# Fitting a helical minibinder to a DUF5615 surface

The site on this bacterial DUF5615 domain-containing protein posed a mixed chemical problem. Aromatic and aliphatic side chains, which favor burial, lay among charged groups and exposed backbone, which need polar partners when they give up water. A 72-residue minibinder had to accommodate both kinds of surface.

Target sequence: MLALYLDEDSMDQSLVAALRARGVDVITATEAGMLGRSDSEQLDYATGQGRMLYTFNRGDFYRLHTQYLTEGKSHRGIILAPQQRYSIGEQLRQILDLISVKTIEQMENNVEFIKG

Starting binder sequence: SYLEELKELYEKAKKYGVDERFQKSAKNFIEIAKEYEETDDEEEKKLLKEHIKLFIEALKKEIEKAKKKQEQ

The two are predicted to dock like this:
Amino acid sequence: MLALYLDEDSMDQSLVAALRARGVDVITATEAGMLGRSDSEQLDYATGQGRMLYTFNRGDFYRLHTQYLTEGKSHRGIILAPQQRYSIGEQLRQILDLISVKTIEQMENNVEFIKG
Amino acid sequence: SYLEELKELYEKAKKYGVDERFQKSAKNFIEIAKEYEETDDEEEKKLLKEHIKLFIEALKKEIEKAKKKQEQ
Repeated sequence: MLALYLDEDSMDQSLVAALRARGVDVITATEAGMLGRSDSEQLDYATGQGRMLYTFNRGDFYRLHTQYLTEGKSHRGIILAPQQRYSIGEQLRQILDLISVKTIEQMENNVEFIKG
Repeated sequence: SYLEELKELYEKAKKYGVDERFQKSAKNFIEIAKEYEETDDEEEKKLLKEHIKLFIEALKKEIEKAKKKQEQ
């Protein structure tokens, strides 16, 4: 099953609880001791844990993805979501839908976005 | 269109043996270009456009590099 890392801005307590109730393996930036770390440090941490990174910071992580490709670096996948677009219930549904249709191989070194 | 351009670049990336991670991301960006054509949200469209263009520029450079290497 795909495992997630939620950055500081995306780790809403209700969302985390709902994901865990559905059996999704989730860790937050707080739990990982990653608060205040750079985008690349967080992506590298998530990658080392075998986790996809879930973030509202779509612009910076799109750019970081392309930078990683150019540098020959790998990551385990990035999920880009719009901030304040969806209720917690809709965010949960969108995440569950994505992970139900994507494999670990499909997500490796790729970006996926939740529709804005 | 970005969609047609990405499809062409993907085939070239395969032909010239561009890094597999770039090839995989190109296939994913084809789907992102479909979303770009379908979305009506101007902010979303701007975001997708900027990142599709960034990726296309990077992929073109990698293809040209791989093509010249093959020709030598």

Every structure and binding outcome described here was computed, not measured. A script chose the substitutions, and each candidate was built from and compared with the best design so far, called the reference.

In the starting model, binder helix 2 ran from the target loop around Gly72, past Leu69, to the strand bearing Val111 and Phe113. Binder helix 3 lay along the target helix carrying Arg58, Tyr62 and Thr66.

## Helix 2 and its neighbors

The first candidate combined F22H and K24R, and the model output was greatly impaired binding. In the reference, binder Phe22 rested on target Leu69 and Thr70, while binder Lys24 hydrogen-bonded to the backbone of target Glu105 and Glu108. The candidate could not be placed reliably on the target. Histidine's greater polarity or arginine's broader tip might have been responsible, but the pair could not separate them.

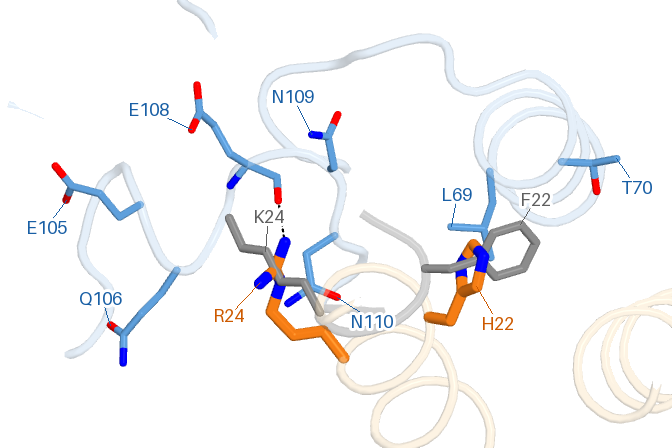
Binder substitutions F22H and K24R are shown near target Leu69, Thr70, Glu105 and Glu108, with old side chains gray, new ones orange and target residues blue. Here and below, any dashes link polar atoms that lie close in one sampled model; the text counts only contacts that most of the models share.

Modeled next was R21L with L47S, which appeared to weaken binding severely. Binder Arg21 had hydrogen-bonded to target Ser74 and the Gly72 backbone, and Leu47, on binder helix 3, had leaned against target Arg58. Leucine's side chain cannot form hydrogen bonds, and serine offers little nonpolar surface, so either loss could have mattered. No dependable complex emerged.

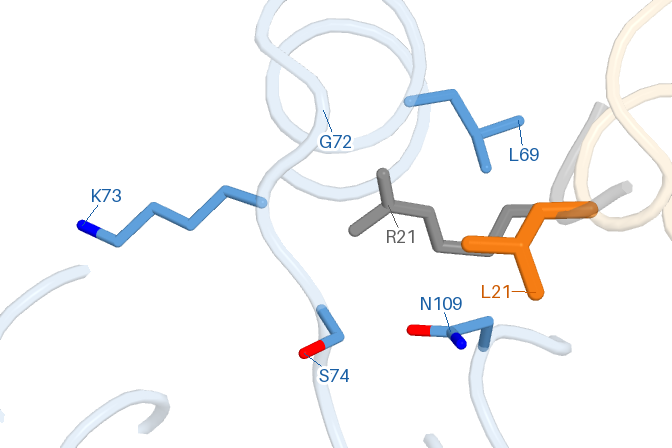
Binder substitution R21L is shown beside target Gly72, Ser74 and Asn109.

Against the reference, F22P was predicted to leave a far poorer binder. Proline removed the ring that covered target Leu69 and Thr70, and the binding arrangement became uncertain. Because proline also lacks the backbone NH used in helical hydrogen bonding, the cause could have been a disturbed helix as well as lost packing.

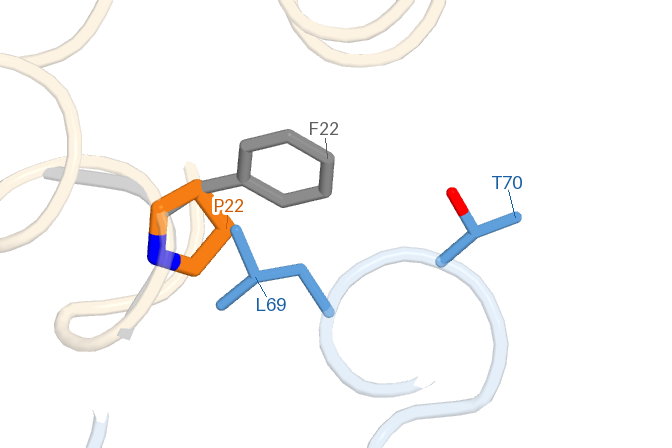
The F22P variant is overlaid on the reference's position, near target Leu69 and Thr70.

Carrying F22L and I32V, the binder was expected to attach much less firmly. Both substitutions shrank nonpolar side chains, Phe22 against target Leu69 and Thr70, and Ile32 against target Phe113. No trustworthy placement remained. Hydrophobic character alone was apparently insufficient at one or both positions.

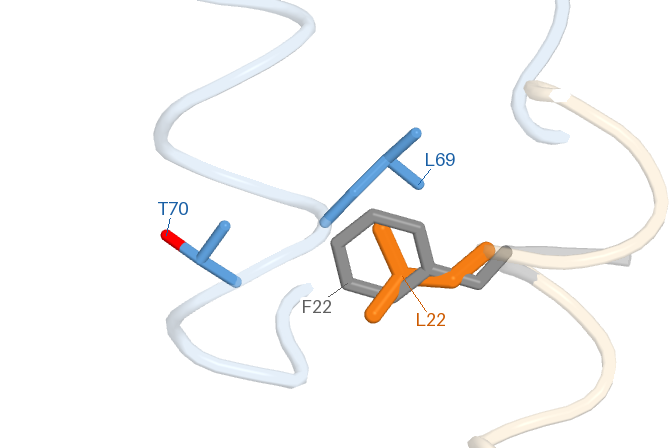
Binder substitution F22L is shown with target Leu69 and Thr70.

The S25F variant looked, in the prediction, like a far worse binder than the reference. Binder Ser25 had hydrogen-bonded to target His65 while tucked against Leu69. Phenylalanine removed the hydroxyl and probably crowded this close approach, although the resulting complex was too uncertain to confirm a clash.

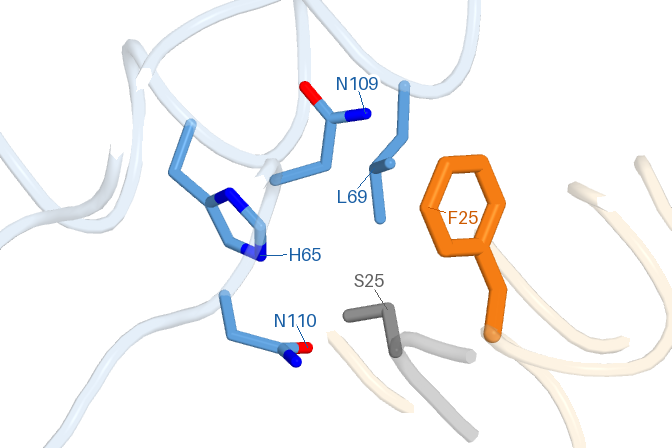
Binder substitution S25F is shown among target His65, Leu69, Asn109 and Asn110.

According to the prediction, E35I made the binder about as good as before at holding the target. Binder Glu35 had touched target Phe113 and formed a salt bridge with Lys115. Isoleucine kept only packing against Lys115, and binder Ile32 lost contact with Phe113. The salt bridge thus seemed dispensable, but without a gain the substitution was not kept.

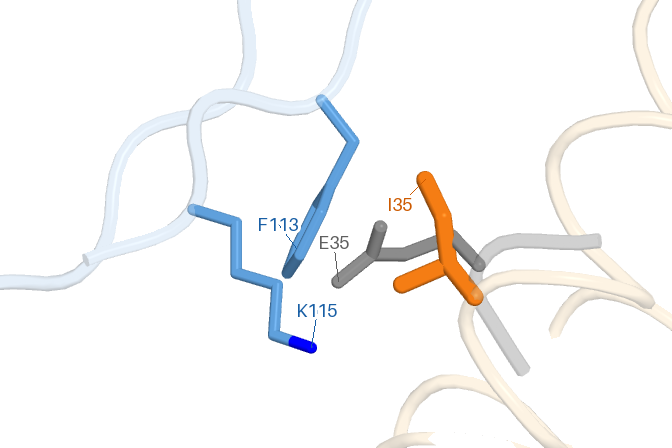
Binder substitution E35I is shown with target Phe113 and Lys115.

For R21K, the model output was essentially unaltered binding. Lysine still lay against target Asn109 but lost arginine's hydrogen bonds to target Gly72 and Ser74. Those bonds appeared unnecessary, at least while a long, positive side chain remained. The reference stayed the same.

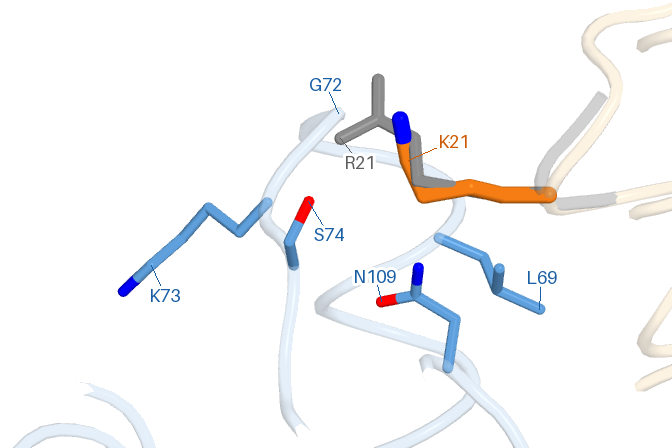
Binder substitution R21K is shown near target Gly72, Ser74 and Asn109.

When R21M and E35K were modeled together, they appeared to impair binding greatly, leaving no reliable arrangement to inspect. Methionine removed the charge and hydrogen-bond donors facing the target's Gly72 loop, while lysine replaced the salt bridge to target Lys115 with a possible repulsion. Either explanation fitted the earlier tolerance of binder Lys21 and Ile35, and neither was isolated.

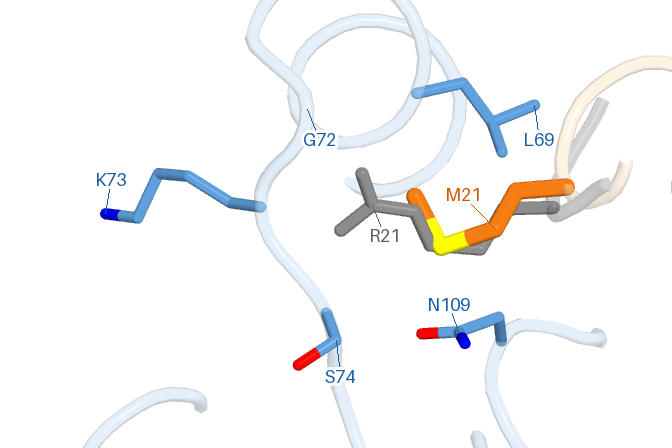
Binder substitution R21M is shown beside target Gly72, Lys73, Ser74 and Asn109.

Compared with the reference, F22Y was predicted to leave binding about unchanged. Tyrosine stayed on target Leu69 but no longer packed against Thr70. Binder Ser25 also lost its packing with target Leu69, as did binder Leu48 with target Phe113. Although not retained, this substitution suggested that a six-membered aromatic ring suited position 22.

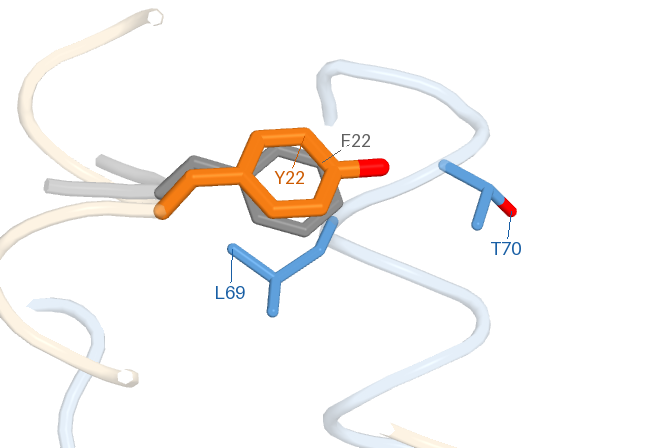
Binder substitution F22Y is shown with target Leu69 and Thr70.

With N28R and L47I, the binder was expected to attach far less firmly. Binder Asn28 had lain against target Asn110 and hydrogen-bonded to the Val111 backbone, while binder Leu47 met target Arg58. The candidate found no convincing placement. Arginine may have been too long for the backbone contact, or isoleucine's branching may have disturbed helix 3.

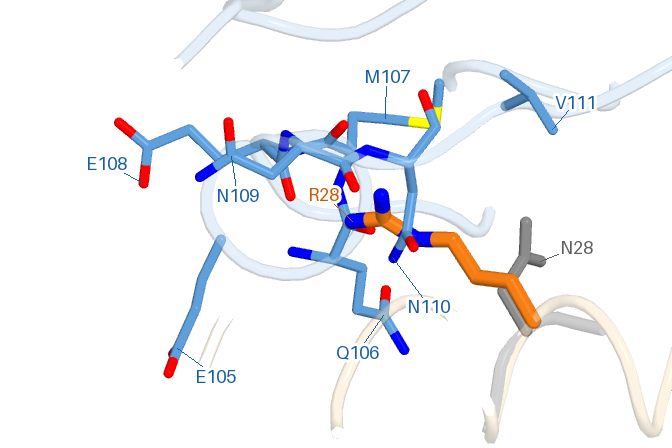
Binder substitution N28R is shown near target Asn110 and Val111, with the variant overlaid on the reference's position.

## The middle of helix 2, opposite target Tyr62

The F29W variant looked like a worse binder than the reference in the computation. Binder Phe29 had contacted target Tyr62, and tryptophan reached Val111 and Phe113 as well. However, binder Leu54 lost contact with target Thr66. The larger ring may have gained its contacts by disturbing the neighboring fit.

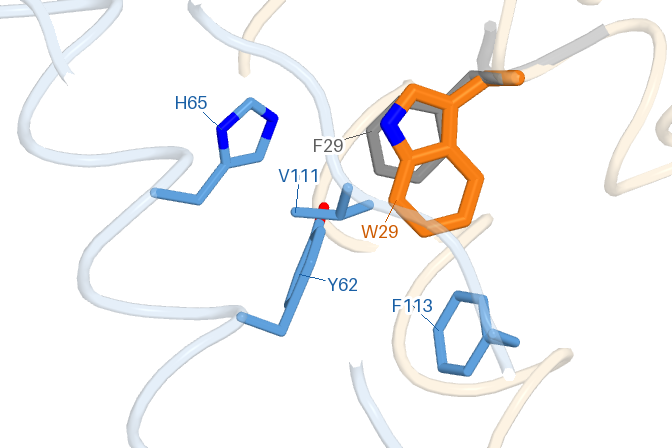
Binder substitution F29W is shown among target Tyr62, His65, Val111 and Phe113.

According to the prediction, F29Y made the binder better at holding the target, and this candidate became the reference. Tyrosine gave up phenylalanine's packing against target Tyr62 and only grazed His65, Thr66 and Val111. Its hydroxyl may have suited these partly polar surroundings, but the contacts did not explain the gain.

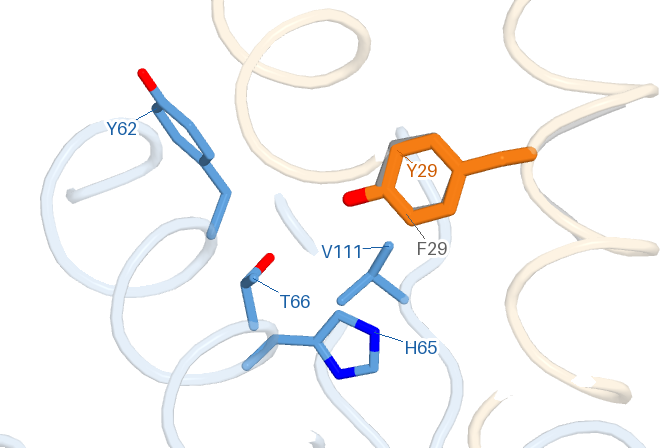
Binder substitution F29Y is shown among target Tyr62, His65, Thr66 and Val111.

Model output for Y29R, made in that new reference, was sharply impaired binding. Where tyrosine had made only light contact, arginine lay against target Tyr62 and hydrogen-bonded to it and to His65. As with tryptophan, binder Leu54 lost target Thr66. The new bonds perhaps failed to repay that disturbance and the cost of partly burying a charge, and Tyr29 stayed.

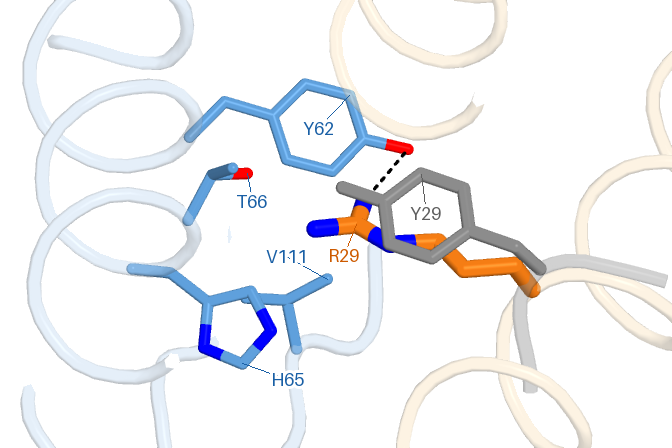
Binder substitution Y29R is shown with target Tyr62, His65, Thr66 and Val111.

## Helix 3 and the preceding loop

Carrying E50D and L54H, the binder was predicted to attach more firmly, and both substitutions entered the reference. Binder position 50 only brushed target Tyr62 before and after, while His54 kept leucine's contacts with target Tyr62, Arg63 and Thr66. Elsewhere, binder His51 gained a hydrogen bond to the target Arg58 backbone, and binder Phe22 lost contact with target Thr70. Histidine may have suited the polar groups around position 54, but neither substitution could be credited alone.

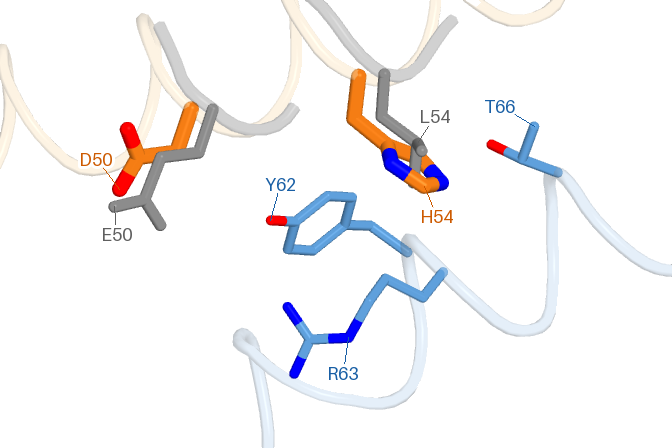
Binder substitutions E50D and L54H are shown against target Tyr62, Arg63 and Thr66.

The next substitution modeled was H51A, which appeared to enhance binding greatly and was carried forward. Alanine gave up the hydrogen bond to target Arg58 but still nestled against Tyr62 and Phe113. Binder Phe22 regained target Thr70, and binder Tyr29 now packed against target Val111. A small, helix-favoring residue plausibly let the surfaces settle together, outweighing the lost bond.

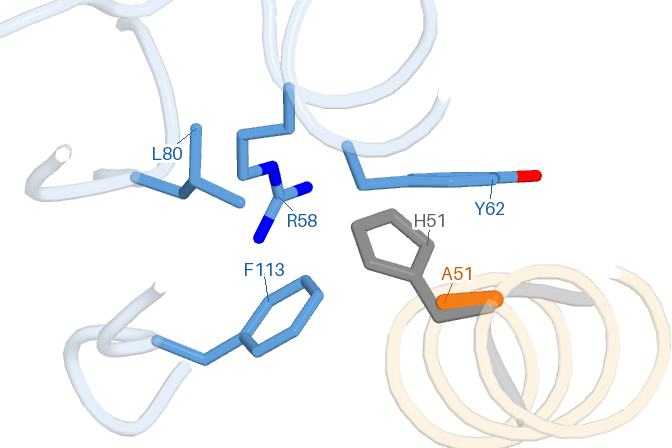
Binder substitution H51A is shown among target Arg58, Tyr62, Leu80 and Phe113.

Against this reference, D41E was predicted to leave binding much the same. In the binder's loop, both aspartate and glutamate formed a salt bridge with target Arg85, suggesting that the loop could accommodate the extra length. Asp41 was kept.

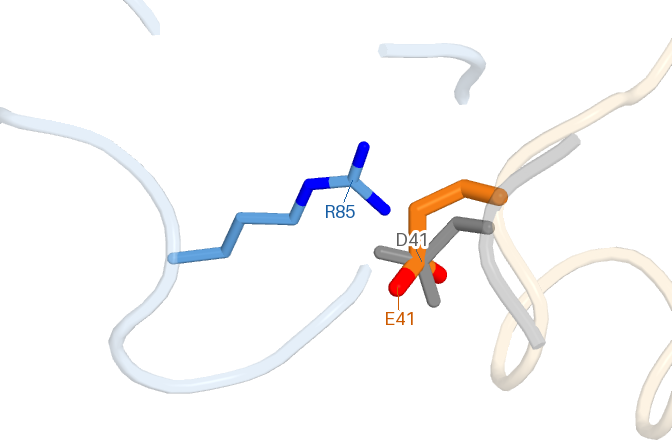
Binder substitution D41E is shown beside target Arg85.

## The interface as a whole

The best design carried F29Y, E50D, H51A and L54H. It was predicted to bind far better than the starting design, and its interface was modeled with confidence.

Final binder sequence: SYLEELKELYEKAKKYGVDERFQKSAKNYIEIAKEYEETDDEEEKKLLKDAIKHFIEALKKEIEKAKKKQEQ

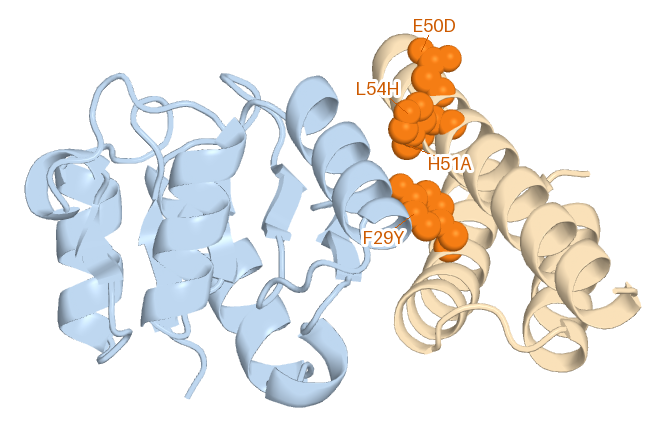
The final complex is shown with the target pale blue, the binder pale orange and the side chains that differ from the start as orange spheres.

At the center, the predictions favored a small side chain at binder position 51, against target Tyr62 and Phe113, and tyrosine at 29 over phenylalanine, tryptophan or arginine. Asp50 and His54 were favored as a pair. Along helix 2, they favored phenylalanine or tyrosine at 22, small polar serine at 25, and arginine or lysine at 21. Keeping binder Lys24 and Asn28 for target backbone bonds, and Ile32 and Leu47 for packing, looked prudent, although each was changed only alongside another residue. The periphery accepted glutamate or isoleucine at 35 and either acid at 41.

The predictions argued against proline at 22, a bulky ring at 25, greater bulk or positive charge at 29 and, less certainly, lysine opposite target Lys115. Overall, they favored side chains that let both helices fit the target over those that merely added local contacts.